The target was a tRNA_anti-like family protein from Acinetobacter, or possibly one domain of it. Its binding site spanned helices, strands and loops, with many acidic side chains around a few hydrophobic ones. The binder was a nanobody.

Target sequence: MIKKIILSLLLLQSTAIFAKTVQLDELYQRYSEADYSSLELAEYNTEVDFQAIVSALDENIEGGVLLEVAGLKDSTTALARVVPVDTAAAQFSQLQEGQKVHLKCTVEMASGSEYLSLGECAVK

Starting nanobody: QVQLQESGGGLVQAGGSLRLSCAASGTISSIRLMGWYRQAPGKQREWVAGINSKGKSEYADFVKGRFTISRDNAKNTVFLQMNSLKPEDTAVYYCNRDFSRYPRRDEPWGKGTQVTVSS

Predicted starting complex, target first:
Amino acid sequence: MIKKIILSLLLLQSTAIFAKTVQLDELYQRYSEADYSSLELAEYNTEVDFQAIVSALDENIEGGVLLEVAGLKDSTTALARVVPVDTAAAQFSQLQEGQKVHLKCTVEMASGSEYLSLGECAVK
Amino acid sequence: QVQLQESGGGLVQAGGSLRLSCAASGTISSIRLMGWYRQAPGKQREWVAGINSKGKSEYADFVKGRFTISRDNAKNTVFLQMNSLKPEDTAVYYCNRDFSRYPRRDEPWGKGTQVTVSS
Repeated sequence: MIKKIILSLLLLQSTAIFAKTVQLDELYQRYSEADYSSLELAEYNTEVDFQAIVSALDENIEGGVLLEVAGLKDSTTALARVVPVDTAAAQFSQLQEGQKVHLKCTVEMASGSEYLSLGECAVK
Repeated sequence: QVQLQESGGGLVQAGGSLRLSCAASGTISSIRLMGWYRQAPGKQREWVAGINSKGKSEYADFVKGRFTISRDNAKNTVFLQMNSLKPEDTAVYYCNRDFSRYPRRDEPWGKGTQVTVSS
């Protein structure tokens, strides 16, 4: 009696999760069109990768670094508020107004805010 | 200009429930009332829950499954139903129309409503 070993080839479709490259101006446009709600964005709670212009250095309510950034189309209009991952906090404190930066951030909850909220940010 | 008023706080025993309200008033009837923060004595202010104009909501992990945010657009009011309260939930609770995960430190805040949970 020959035992047939049927090897089932399970095709594992792995979906690699990569930081999505976006233009900050385009992401903000979709945010504003979604009634200022990041919950309506496909990028919510995912990493995005983008270039921006530093508009201001400030503090968040937890006392940590808060950076306001503009898109590349209009460096005078802040579009997002960003918070670094803890290991990047010192690097963020050295950034200057008008400086172009390349950031990787997680899209965080914002609802009714004039600004996108981006967290766990690192400089690329 | 829109004015916000938090209410519904009080003293409750552990395991109890409270319902907080955030009512908006003023000359602007269309607002994006959005969520709740809290601040315990000696602690930083932290976000609790948010809701968008379509009723979609998000919660901080420490309240998930115990708190429910909702809204009544006709009354320009947002609610926080707080169940299974713990002493660690003792804080002043604040609402804000301009809700985000990382607000600026110098944002204007109301007086809030005190919640005290006794053991």

Every effect on binding described here is a prediction drawn from modeled structures, not a measurement. Residues are numbered sequentially along each chain, without an antibody scheme.

At the outset, the nanobody's CDR1 and CDR2 loops met the target around D35 to Y44, while CDR3 paired its backbone with target M109, S111, E59 and I61. Each mutant was built on and compared with the baseline, the best design up to that point.

Predicted binding with G50V, in CDR2, improved. Glycine had only grazed target M109, whereas valine came within light reach of L39 and S111 as well. The added side chain probably occupied spare room beside a hydrophobic patch. This mutant became the baseline.

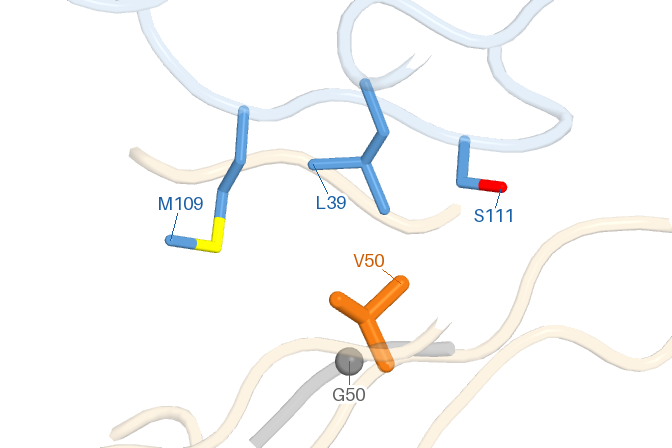
G50V, with the old residue in gray, the new one in orange, and target L39, M109 and S111 in blue. Each close-up shows one of several predicted models, with close polar atoms joined by dashes; some don't hold up in repeat predictions, and the text doesn't count them.

The CDR3 mutation D98S registered essentially no predicted change from the baseline. Aspartate had hydrogen-bonded to target S113, while serine merely skirted S111 to S113, suggesting that the bond was dispensable. D98 stayed.

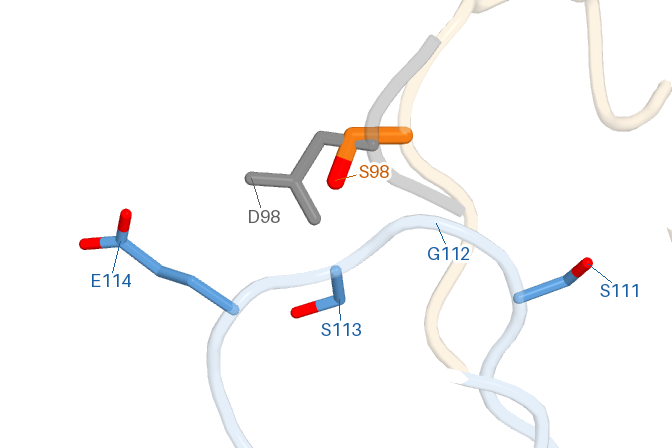
D98S beside target S111, G112, S113 and E114.

As a result of P103T, in CDR3, much predicted affinity was lost. Both residues lay against target I61 and formed a backbone hydrogen bond with it, so the local contacts did not explain the drop. Proline's ring may have held the loop in a suitable shape, and it was retained.

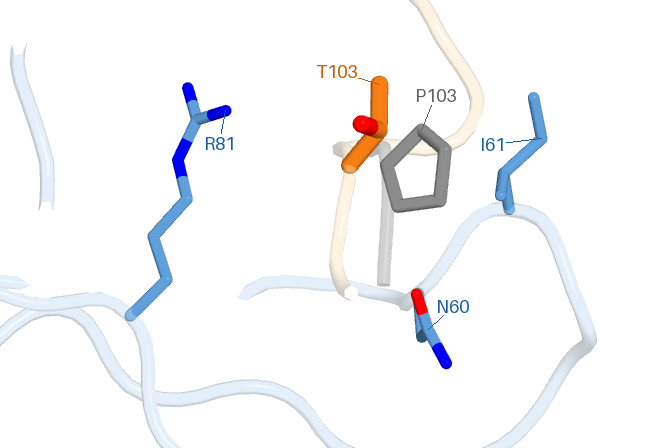
P103T with target N60, I61 and R81.

Put simply, L33A, in CDR1, was predicted to make the nanobody stick more tightly. Leucine had made no lasting contact with the target, yet the smaller alanine rested on target S111, which binder M34 ceased to touch. Removing bulk may have let the loop settle more comfortably. L33A was carried forward.

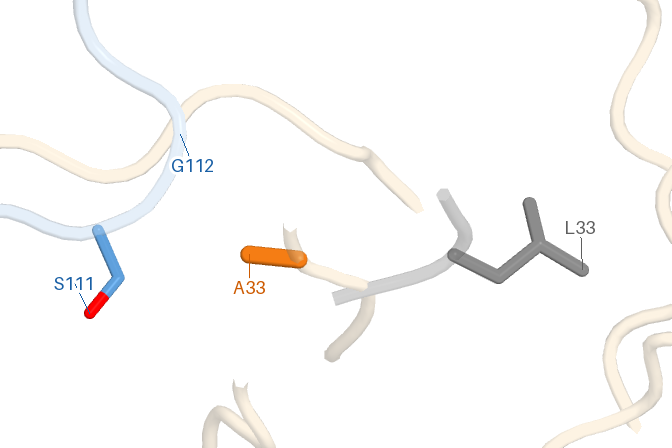
L33A near target S111 and G112, with the old binder overlaid on the new pose.

The next mutant carried S53K+F99Y, and the outcome was a steep decline in predicted binding. Lysine replaced a hydrogen bond to target D35 with a salt bridge. Tyrosine kept the contact with target M109 and the backbone bond to S111, but no longer pressed against S111. Binder E58 also lost its hold on target Y44. Neither mutation could be blamed alone, and both were dropped.

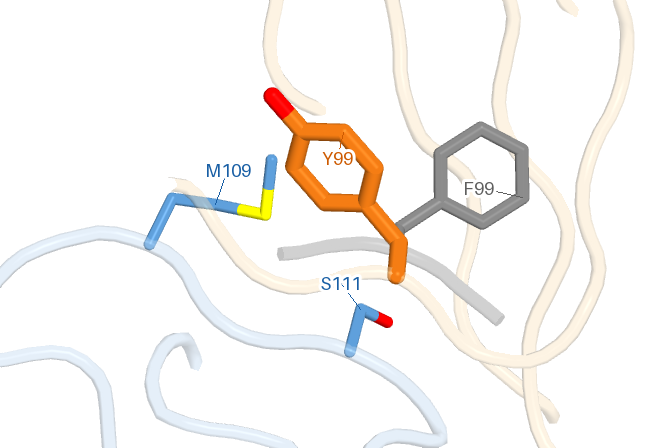
F99Y beside target M109 and S111.

Modeled binding with D98E held about level. The longer acid leaned on target G112 instead of S113, and binder R32 gained a salt bridge to target E114, with no evident net benefit. Position 98 thus seemed tolerant of different polar side chains, and the baseline stood.

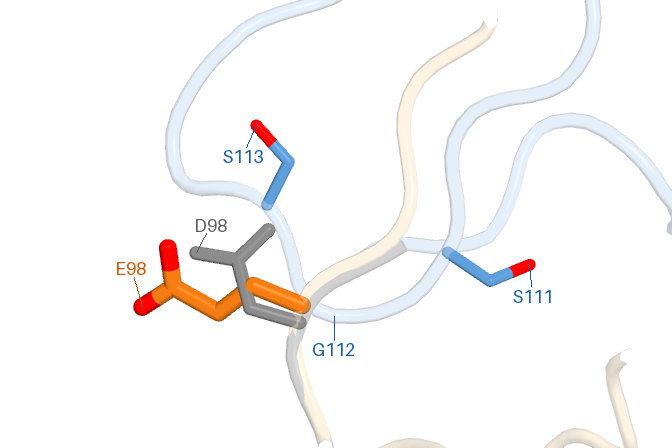
D98E with target S111, G112 and S113.

A33I marked a predicted regression from the baseline. Isoleucine gave up alanine's contact with target S111, and binder R32 stopped resting against target D35 and Y36. Since leucine had also fared worse than alanine, small size appeared to matter more here than hydrophobic surface. Alanine remained.

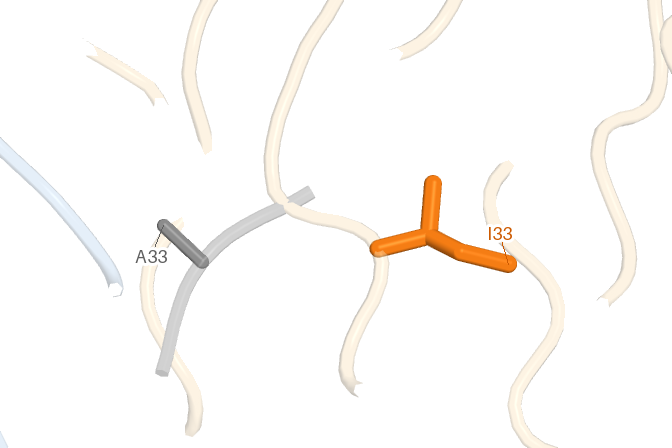
A33I, with the old binder overlaid on the new pose and no target residue near enough to draw.

As a result of S53T+R101F, computed affinity fell. Threonine preserved the hydrogen bond to target D35. Phenylalanine lay against target E108 and M109 and kept the backbone pairing, but could not reproduce arginine's salt bridge to E108. An aromatic ring may have suited that acidic spot poorly, although the effects of the two mutations were not separated. Neither was kept.

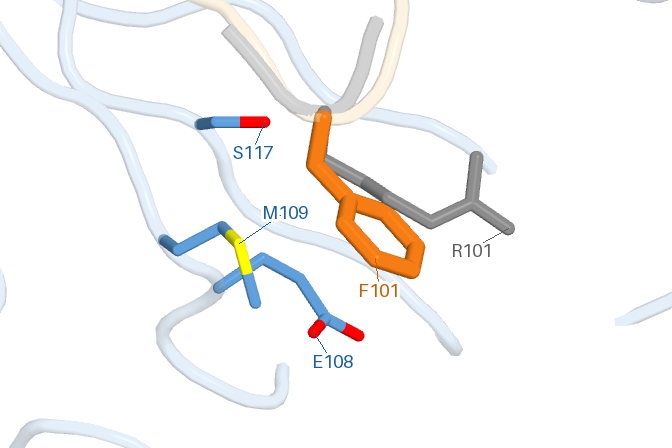
R101F among target E108, M109 and S117.

In plain terms, R101S made the nanobody grip more tightly in the model. Serine also gave up the salt bridge to target E108, but it kept the backbone pairing with M109 and added a side-chain hydrogen bond to that residue's backbone. The binder's backbone gained bonds too, from S101 to target S117 and from Y102 to target R81. A small polar residue probably let CDR3 lie closer, outweighing the lost charge pair. This mutant became the baseline.

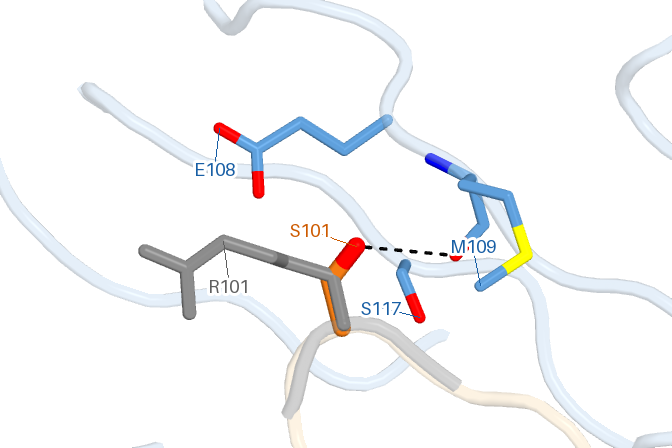
R101S among target E108, M109 and S117.

Y102R was then introduced, and the outcome was a large decline in predicted binding. Tyrosine had nestled against target L66, V83, E108, S117 and G119 while hydrogen-bonding to E108. Arginine formed salt bridges with E108 and E120, but of that packing it retained only V83. Matching the target's charge apparently could not replace the fit of the ring, and Y102 stayed.

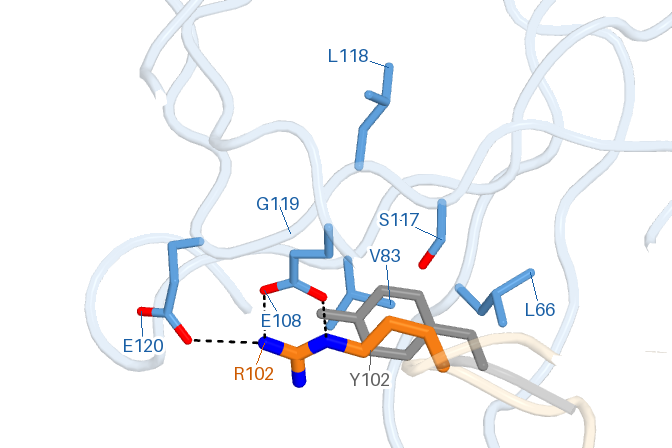
Y102R with target L66, V83, E108, S117, L118, G119 and E120.

Predicted binding with R97N+F99M, both in CDR3, improved. Asparagine, like arginine, only brushed target S111 and G112. Methionine, like phenylalanine, sat against target M109 and S111 and bonded to the S111 backbone. These unchanged contacts did not explain the gain, though a flexible chain might have fitted better than a rigid ring. The mutations entered the baseline together.

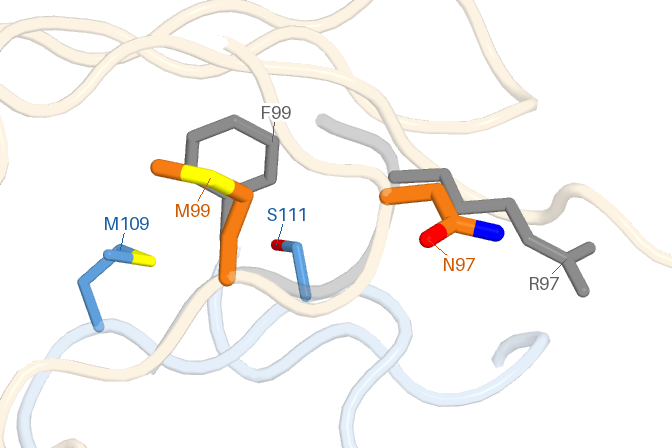
R97N+F99M beside target M109 and S111.

R105G+E107T showed no appreciable predicted change from the baseline. Position 105 lost its salt bridge to target E59 and most of its contact with I61, and position 107 lost its salt bridge to target R81. Such pairs often contribute little when water competes for the charges, which may have applied here. The mutations were not adopted.

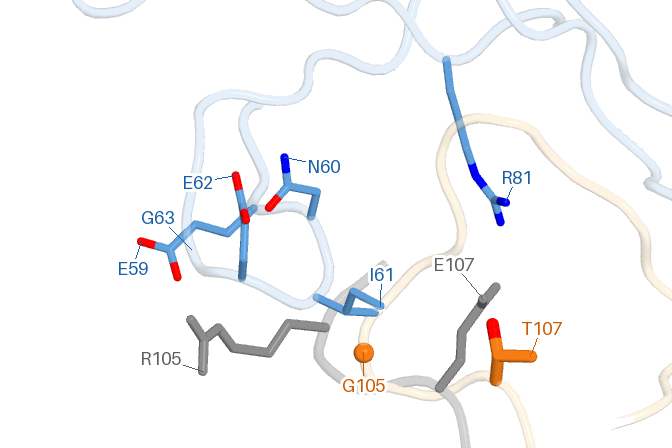
R105G+E107T with target E59 to G63 and R81.

As a result of K54V+E58R, in CDR2, modeled affinity decreased. Valine scarcely reached target E40, against which lysine had rested. Arginine still touched target L39 and Y44 but lacked glutamate's hydrogen bond to Y44. Either loss could have been responsible, and the baseline was kept.

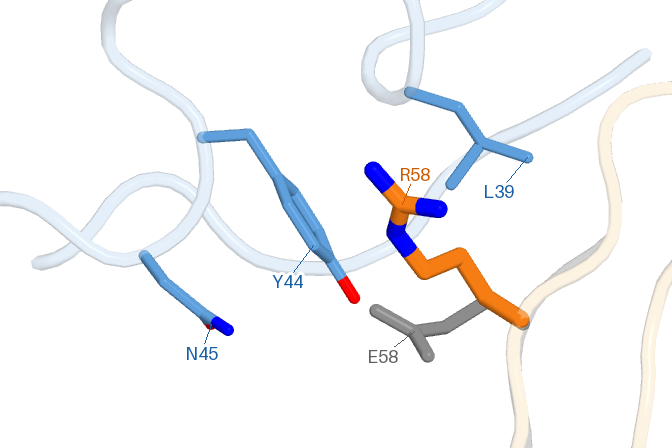
E58R near target L39, Y44 and N45.

Simply stated, S57A was expected to leave the nanobody sticking much as before. Serine and alanine both just skimmed target L39, so the hydroxyl at this CDR2 position probably added little. Serine remained.

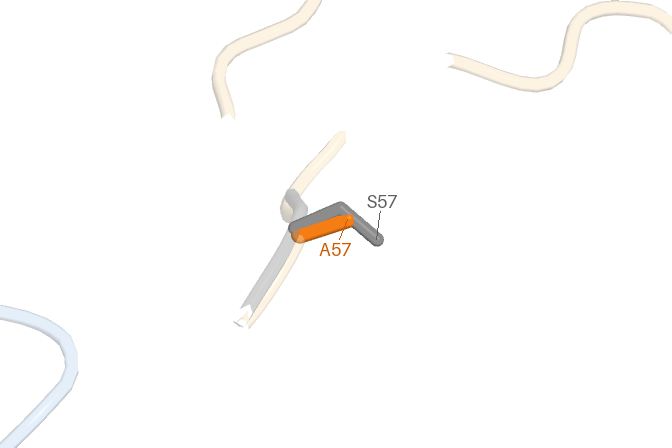
S57A, with no target residue near enough to draw.

The reversion M99F was made, and the outcome was a sharp decline in predicted binding. Contacts with target M109 and S111 were again alike and offered no explanation. This mutant did, however, isolate position 99: with N97 present, methionine was strongly favored over phenylalanine. The earlier paired gain therefore probably came from F99M, and methionine was retained.

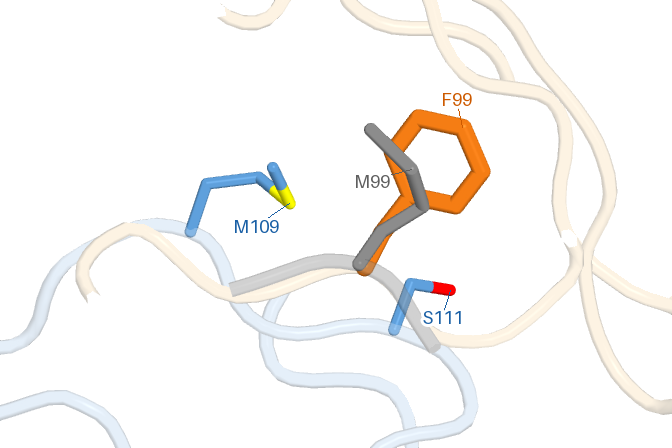
M99F beside target M109 and S111.

The best design overall carried L33A+G50V+R97N+F99M+S101 in place of R101, that is, five mutations in all. It was predicted to bind far better than the starting nanobody, and its interface was modeled with confidence.

Final nanobody: QVQLQESGGGLVQAGGSLRLSCAASGTISSIRAMGWYRQAPGKQREWVAVINSKGKSEYADFVKGRFTISRDNAKNTVFLQMNSLKPEDTAVYYCNNDMSSYPRRDEPWGKGTQVTVSS

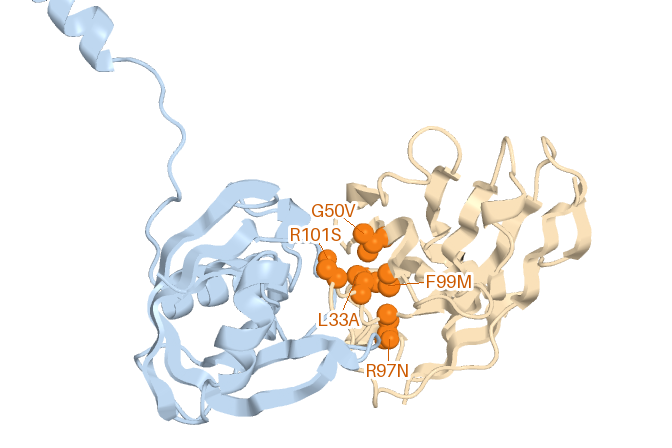
The final complex, with the target in pale blue, the nanobody in pale orange and the mutated side chains as orange spheres.

For this target, the predictions favored a close-fitting CDR3 whose backbone paired with target M109, S111 and I61. That loop did best with flexible, hydrophobic methionine at binder position 99, small polar serine at 101, aromatic tyrosine at 102 and proline at 103. Around it, they favored a small residue at 33, valine at 50 against target M109, and keeping the polar CDR2 residues that faced target D35, E40 and Y44. Binder positions 57, 98, 105 and 107 tolerated the substitutions tried. The choices to avoid were bulk at 33, threonine at 103, aromatic rings at 99 and possibly 101, and trading the packing of Y102 for salt bridges, however acidic the surrounding surface.